# Mutating an antibody against an SRPBCC domain protein

The target is an SRPBCC domain-containing protein from Alphaproteobacteria: MTQTQRADALDQNPVLRITRTFDAKPERVYAAFTNPGDLEKWFGPDGVNCIVHDIDPRPGGAYSFTMRGENGEEHPLSGIFKEVIKNQKLVYTWVWETGTMAGIETRVTLDFKAVSDGTELTLTHELLASETAVEMHNVGWSGSFDCLAVELINQPH

The starting antibody Fv, with heavy (H:) and light (L:) chains each numbered sequentially: VH: EVQLVESGGGLVQPGGSLRLSCAASGFTISDYYIHWVRQAPGKGLEWVASIDTDDGSTSYADSVKGRFTISADTSKNTAYLQMNSLRAEDTAVYYCARQRTLETMGRDVLLGFDYWGQGTLVTVSS VL: DIQMTQSPSSLSASVGDRVTITCRASQSIGSDLAWYQQKPGKAPKLLIYSASILQSGVPSRFSGSRSGTDFTLTISSLQPEDFATYYCQQDNWSSPLTFGQGTKVEIK

The predicted pose of the binder on its target:
Amino acid sequence: MTQTQRADALDQNPVLRITRTFDAKPERVYAAFTNPGDLEKWFGPDGVNCIVHDIDPRPGGAYSFTMRGENGEEHPLSGIFKEVIKNQKLVYTWVWETGTMAGIETRVTLDFKAVSDGTELTLTHELLASETAVEMHNVGWSGSFDCLAVELINQPH
Amino acid sequence: EVQLVESGGGLVQPGGSLRLSCAASGFTISDYYIHWVRQAPGKGLEWVASIDTDDGSTSYADSVKGRFTISADTSKNTAYLQMNSLRAEDTAVYYCARQRTLETMGRDVLLGFDYWGQGTLVTVSS
Amino acid sequence: DIQMTQSPSSLSASVGDRVTITCRASQSIGSDLAWYQQKPGKAPKLLIYSASILQSGVPSRFSGSRSGTDFTLTISSLQPEDFATYYCQQDNWSSPLTFGQGTKVEIK
Repeated sequence: MTQTQRADALDQNPVLRITRTFDAKPERVYAAFTNPGDLEKWFGPDGVNCIVHDIDPRPGGAYSFTMRGENGEEHPLSGIFKEVIKNQKLVYTWVWETGTMAGIETRVTLDFKAVSDGTELTLTHELLASETAVEMHNVGWSGSFDCLAVELINQPH
Repeated sequence: EVQLVESGGGLVQPGGSLRLSCAASGFTISDYYIHWVRQAPGKGLEWVASIDTDDGSTSYADSVKGRFTISADTSKNTAYLQMNSLRAEDTAVYYCARQRTLETMGRDVLLGFDYWGQGTLVTVSS
Repeated sequence: DIQMTQSPSSLSASVGDRVTITCRASQSIGSDLAWYQQKPGKAPKLLIYSASILQSGVPSRFSGSRSGTDFTLTISSLQPEDFATYYCQQDNWSSPLTFGQGTKVEIK
């Protein structure tokens, strides 16, 4: 970084990558991301409720959620599944309808890897377009995964 | 370079008043919450007061409510703590610190106090 | 008010040791918890925010985790510069912000 990277055409979109190990088998962790009942129990950081309107986890299938915060504000979230490998991998688009990210299409990749007595989940979130957006989603995903960890302990099967 | 510099500490008698300043540089305080945190000699950290510099809303620890007033002057990029009716137990190093929130997944999330000033000592003694 | 109870209040350790400090909230605070390091005569320094996210410029040997209302700061391999006092803080704006009482990490 001795010469500043100030060429706009060379701006690198940072990629968010989070790796977490959960105490549940890949089948159970995968189901938590595809089952409406599970999603409504854990998805979102504390103080945020996920309302699942639709989810069709197959290539070309759509999903539509509303994330409702502590103050009652609602943030519609939707996308299209691009790749679905049962119990192993999900790729889908991620588009907020409102807020500073409104209308910006991003991409989420989830890789489910069996380890010891659990699952190593790798989240890769791309096309976020700014370091601020990466931080926003790092905080949101990290808080959501803390909630998922609790749900998987309470409902291991 | 982000900096916060406290000033206005000193020796004061019980019942007296003091005004602390927190001068900010390298950022605009109107984009942040500003906090005062104190530390009595040999003791832990105690939150004192906060201001949302955007809408002017404030909050205070019960131990100082009614005696201390936090304020901000965005034109001077400076926050203040007016301390009235001072007591011996108010003796401490007073730090100012900044905090921002980040909107994520339908709520504001607090990002901790990422920059602190060096502190200013207030001694309340007869 | 939300109480933050840190454990232990002090510990002695050697360079290279794995150090674990815990903090328990008296009620749910979600992930609204920060960890700070403070050296004598210095202001606190933010290490971890949102329970588990490493502040920029903080070495990767520091990590934070949450299980319900129990929070943990871990130093995977203690270095000479890590001898300090550590504080947790719940920073939920909707209630008084509170710090734990601190954990002093001393050289053995």

Every structure and outcome here comes from a computer prediction, with nothing measured in the lab.

## CDR-L1 and CDR-H3

Round 1. What does aspartate in place of L:Gly30 do to the starting design, our first template?

Prediction: Affinity decreases sharply, and no reliable pose emerges. The glycine grazes the target's Asp46, so an acid here plausibly meets charge repulsion.

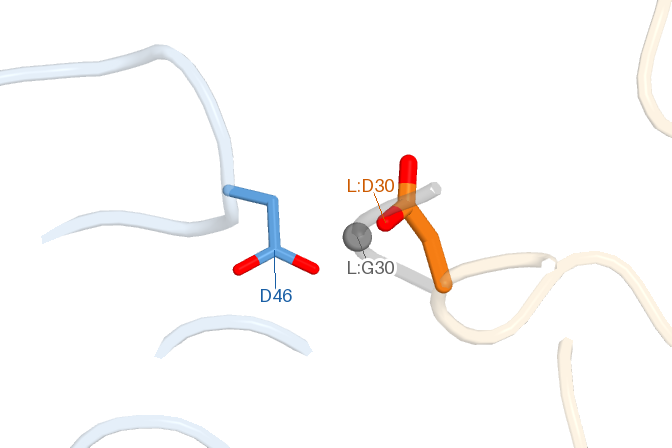
Aspartate in place of L:Gly30 near Asp46, with the old side chain gray, the new one orange and target residues blue. The close-ups each come from a single predicted structure, whose polar contacts are dashed; the discussion ignores those that don't recur across predictions.

Round 2. What about tryptophan in place of H:Leu111?

Prediction: A large decrease in affinity, with the pose uncertain. The leucine only brushes target Glu135 and Val139, but may help shape CDR-H3 in a way a bulky ring cannot.

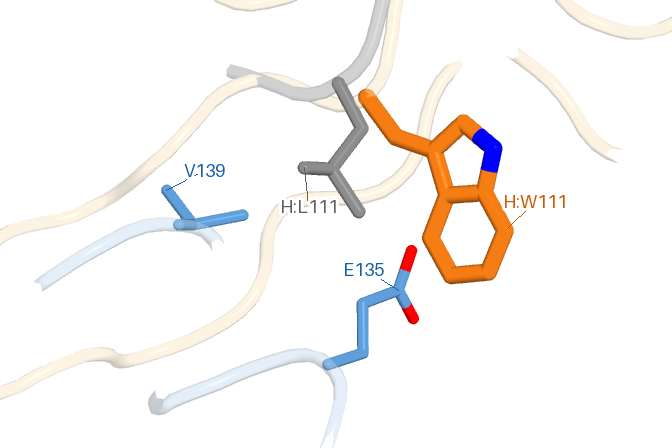
Tryptophan in place of H:Leu111, overlaid on the template's pose near Glu135 and Val139.

Round 3. How does isoleucine fare in place of H:Val109?

Prediction: Affinity decreases steeply, and the binding mode is unclear. The valine rests against target Val139, perhaps too snugly to admit another carbon.

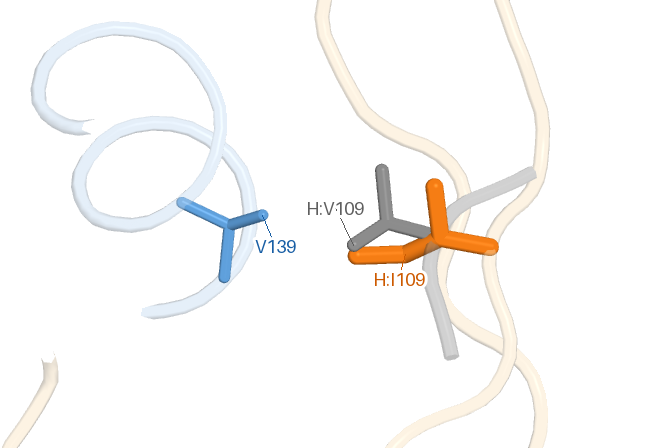
Isoleucine in place of H:Val109, beside Val139.

Round 4. And isoleucine in place of H:Thr104?

Prediction: Affinity decreases, without a trustworthy pose. Threonine hydrogen-bonds to the backbone of target Met136 and leans on Val139. Isoleucine lacks the hydroxyl that probably makes that bond.

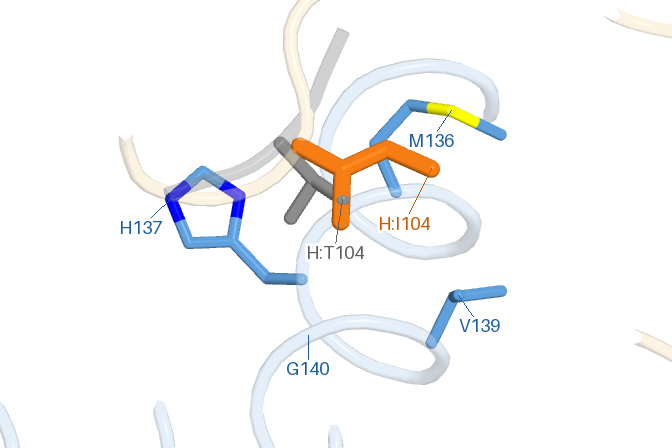
Isoleucine in place of H:Thr104, with Met136, His137, Val139 and Gly140.

Round 5. What follows from tyrosine in place of H:Met105, together with arginine in place of H:Gly106?

Prediction: Affinity decreases greatly, and the placement is doubtful. The methionine nestles against target Pro45, Trp96 and Gly140, while the glycine skims Gly69, Glu70 and His75. A buried hydroxyl or a crowded arginine could be responsible, but the pair cannot be separated.

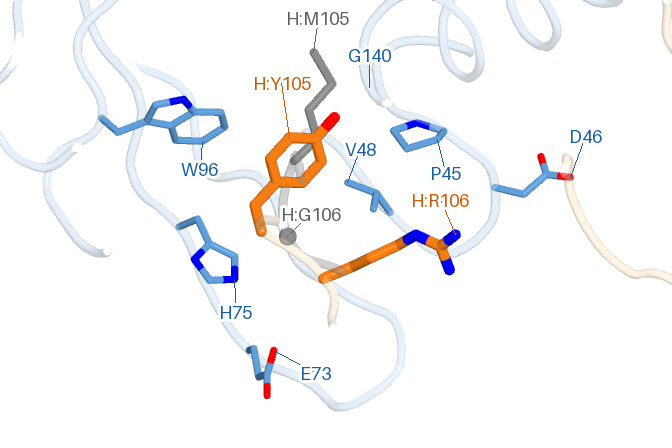
Tyrosine in place of H:Met105 and arginine in place of H:Gly106, amid residues including Pro45, His75 and Trp96.

## CDR-L2 and the base of CDR-H3

Round 6. What happens with aspartate in place of L:Ile53?

Prediction: There is a large decrease in affinity and no dependable pose. Isoleucine covers Asn138, Val139 and Ser142 on a target helix, where a short, charged side chain is probably a poor substitute.

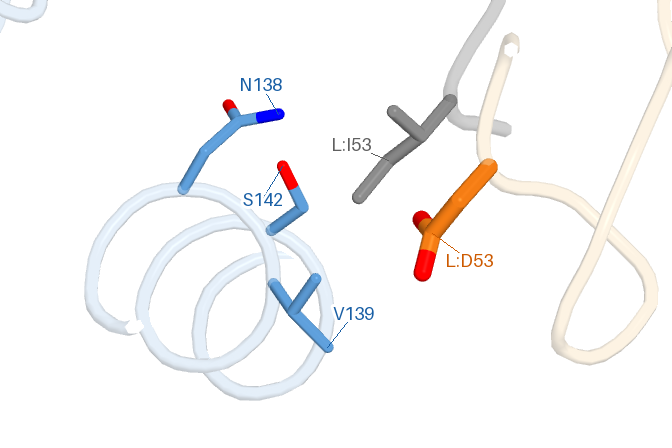
Aspartate in place of L:Ile53, facing Asn138, Val139 and Ser142.

Round 7. What comes of tyrosine in place of H:Phe113?

Prediction: Affinity increases, and this design becomes the template. Neither ring touches the target consistently, and L:Ile53 loses its contact with target Ser142, so the contacts do not explain the gain.

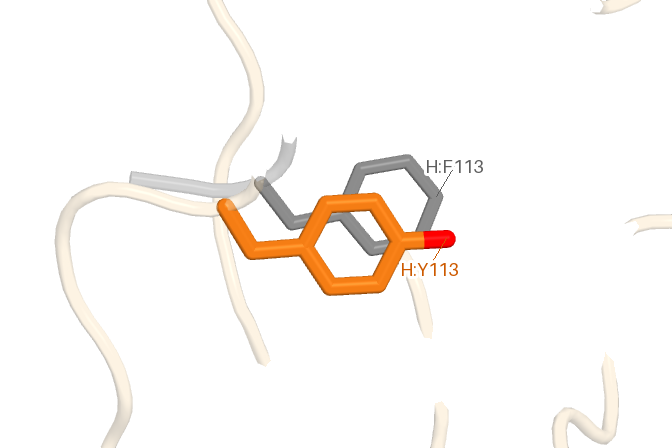
Tyrosine in place of H:Phe113, with no target residue close enough to show.

Round 8. How about alanine in place of H:Arg100, plus aspartate in place of H:Gly106?

Prediction: Affinity decreases sharply, leaving the pose in doubt. Alanine cannot keep the arginine's salt bridge to target Glu135, and the aspartate adds an acid near target Glu73. Either could hurt.

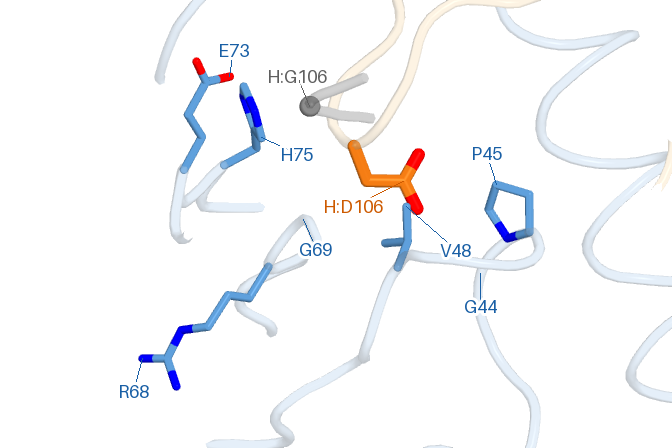
Aspartate in place of H:Gly106, overlaid on the template's pose near Gly69, Glu73 and His75.

Round 9. What does phenylalanine do in place of L:Ile53?

Prediction: A steep decrease in affinity. The ring keeps target Asn138 and Val139 and adds Gln5 and Ser142, but the antibody shifts. H:Met105 gains target Phe43, while H:Val109 leaves Val139, and L:Ser31 and L:Arg66 lose contacts with Asp146. Together with round 6, this suggests that both isoleucine's shape and its nonpolar character matter.

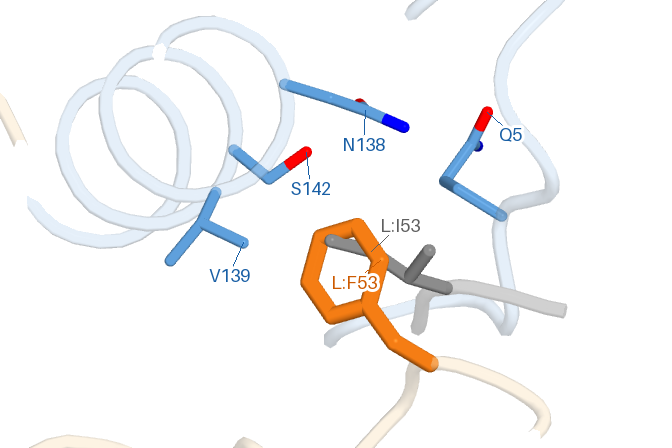
Phenylalanine in place of L:Ile53, with Gln5, Asn138, Val139 and Ser142.

## Along the target helix

Round 10. What if we put aspartate in place of H:Leu102 and phenylalanine in place of L:Ser31?

Prediction: Affinity decreases greatly, and no pose is convincing. The leucine lies against target Glu135, Met136 and Val139, and the serine hydrogen-bonds to Asp146. One mutation brings an acid beside an acid and the other removes a hydroxyl, so neither can be singled out.

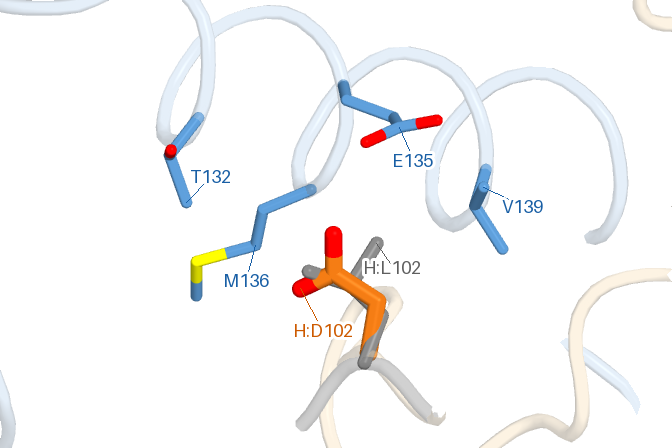
Aspartate in place of H:Leu102, overlaid on the template's pose by Glu135, Met136 and Val139.

Round 11. How does asparagine do in place of H:Leu111?

Prediction: The decrease in affinity is large, and the pose is unresolved. Leucine's slight contact with target Glu135 and Val139 hardly accounts for this. Since tryptophan also fares badly, the loop may need a medium-sized hydrophobic residue here.

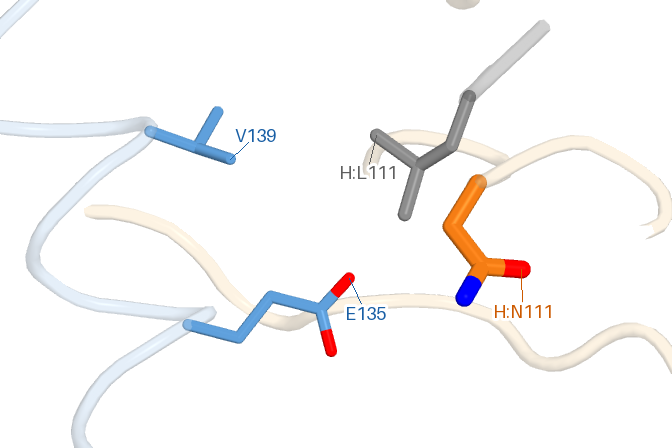
Asparagine in place of H:Leu111, near Glu135 and Val139.

Round 12. What results from phenylalanine in place of H:Met105?

Prediction: Affinity increases, giving a new template. Methionine touches target Pro45, Val48, Trp96 and Gly140. The ring gives up Val48, keeps the rest and adds Phe43, Trp94, His137 and Trp141, apparently filling an aromatic pocket more completely. Ring size alone is therefore unlikely to explain round 5.

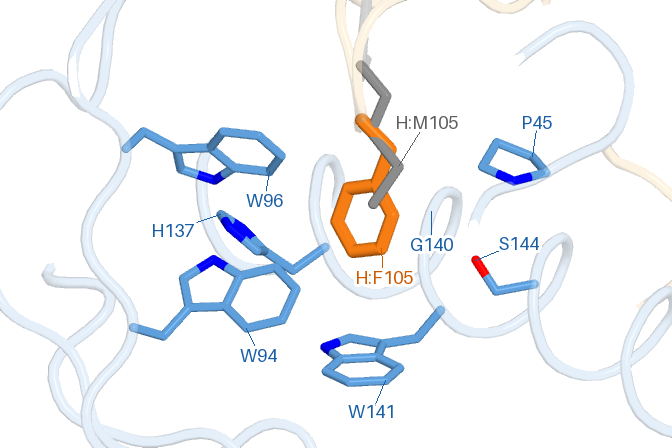
Phenylalanine in place of H:Met105, among residues including Pro45, Trp94, Trp96 and Trp141.

Round 13. What about serine in place of H:Thr104, along with threonine in place of L:Asp91?

Prediction: Affinity increases, and both mutations join the template. Like threonine, the serine hydrogen-bonds to the backbone of target Met136 and Gly140 and sits against Met136 and Val139. Position L:91 has no lasting target contact before or after. The contacts reveal neither the cause of the gain nor which mutation supplies it.

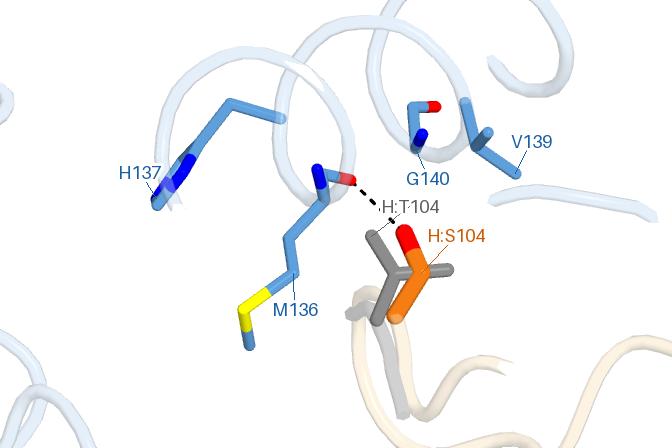
Serine in place of H:Thr104, beside Met136, His137, Val139 and Gly140.

## CDR-L3 and CDR-L1

Round 14. What is the effect of proline in place of L:Ser95?

Prediction: Affinity is essentially unchanged, and the template keeps its serine. Neither residue engages the target steadily, which fits a neutral result.

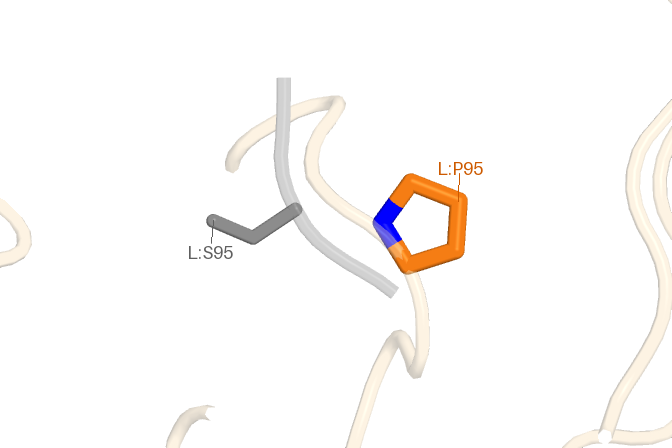
Proline in place of L:Ser95, with no target residue near enough to draw.

Round 15. And threonine in place of L:Ser31?

Prediction: Affinity decreases sharply. Serine's hydrogen bond to target Asp146 gives way to glancing contact with Gly143 and Asp146. L:Arg66 also stops pressing against Asp146, although L:Ser50 picks up Val139. The added methyl may keep the hydroxyl from lining up.

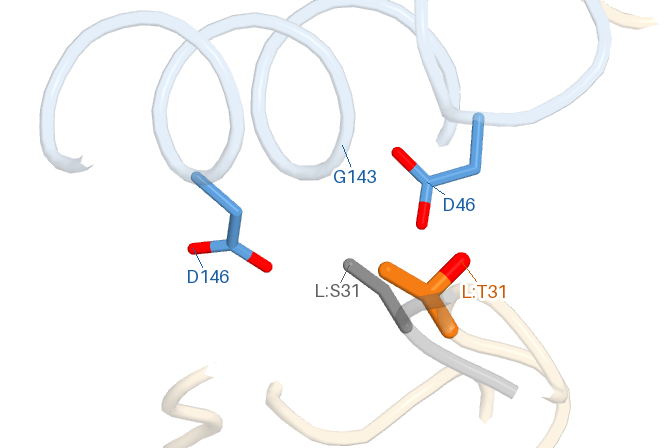
Threonine in place of L:Ser31, with Asp46, Gly143 and Asp146.

## CDR-H3 beside the target's Val48

Round 16. How does serine fare in place of H:Arg107?

Prediction: A decrease in affinity. Arginine lies against target Val48, which serine scarcely reaches. H:Phe105 regains a contact with target Phe43, but that apparently does not compensate.

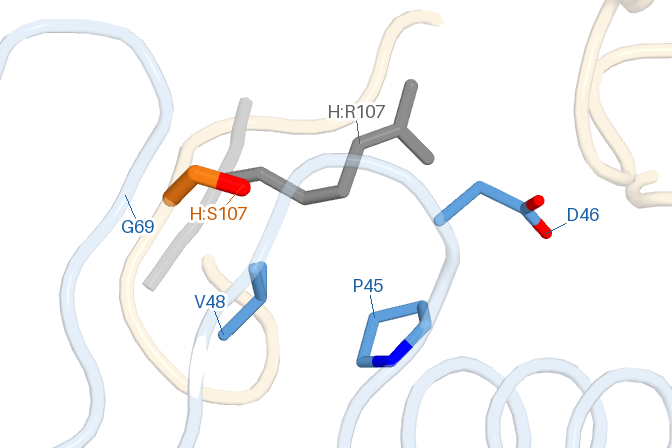
Serine in place of H:Arg107, near Pro45, Asp46, Val48 and Gly69.

Round 17. What does tyrosine do in place of H:Arg107?

Prediction: Affinity decreases. The ring keeps target Val48, adds Arg68, Gly69, Glu73 and His75, and hydrogen-bonds to the backbone of Met67, Gly69 and Glu73. H:Glu103 gains target Thr100 and Met136, and H:Phe105 gains Phe43. These extra contacts do not explain a loss. Both replacements remove a positive charge, which may suit this acidic neighborhood.

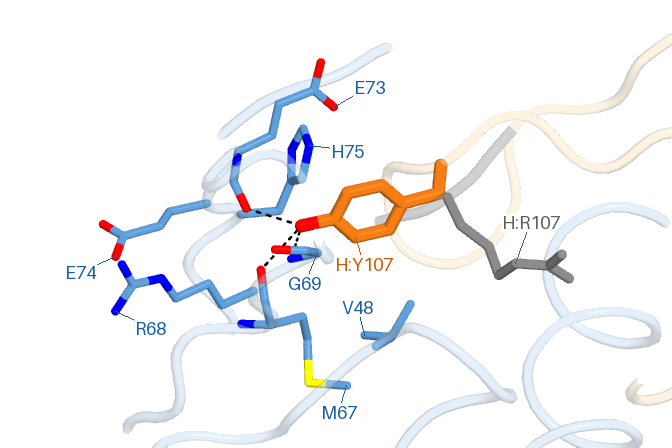
Tyrosine in place of H:Arg107, with Val48, Met67, Gly69, Glu73 and His75.

## The whole interface

The best design is the template from round 13: VH: EVQLVESGGGLVQPGGSLRLSCAASGFTISDYYIHWVRQAPGKGLEWVASIDTDDGSTSYADSVKGRFTISADTSKNTAYLQMNSLRAEDTAVYYCARQRTLESFGRDVLLGYDYWGQGTLVTVSS VL: DIQMTQSPSSLSASVGDRVTITCRASQSIGSDLAWYQQKPGKAPKLLIYSASILQSGVPSRFSGSRSGTDFTLTISSLQPEDFATYYCQQTNWSSPLTFGQGTKVEIK

It carries serine in place of H:Thr104, phenylalanine in place of H:Met105, tyrosine in place of H:Phe113 and threonine in place of L:Asp91. Its predicted affinity is far above that of the start, and its interface is modelled with confidence.

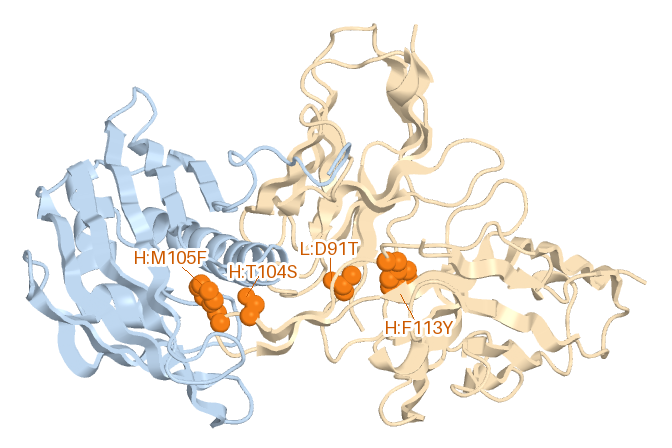
The final complex, with the target pale blue, the antibody pale orange and the mutated side chains as orange spheres.

The predictions favor phenylalanine at H:105, in the pocket lined by target Pro45, Trp94, Trp96 and Trp141, and a small hydroxyl side chain at H:104 to meet the helix backbone. They favor aliphatic residues around target Val139: H:Leu102, H:Val109 and L:Ile53, with H:Leu111 nearby.

Polar partners for the target's acids complete the modelled interface. H:Arg100 and L:Tyr49 meet Glu135, L:Ser31 meets Asp146, and L:Arg66 pairs with Asp46, though of these only the serine is tested alone. Arginine is preferred at H:107, and tyrosine at H:113 helps without steady contact.

The predictions argue against new acids at L:30 and L:53, and against extra bulk at L:31, L:53, H:109 and H:111, sometimes even a single carbon. Glycine remains the cautious choice at H:106, whose replacements appear only in paired mutations.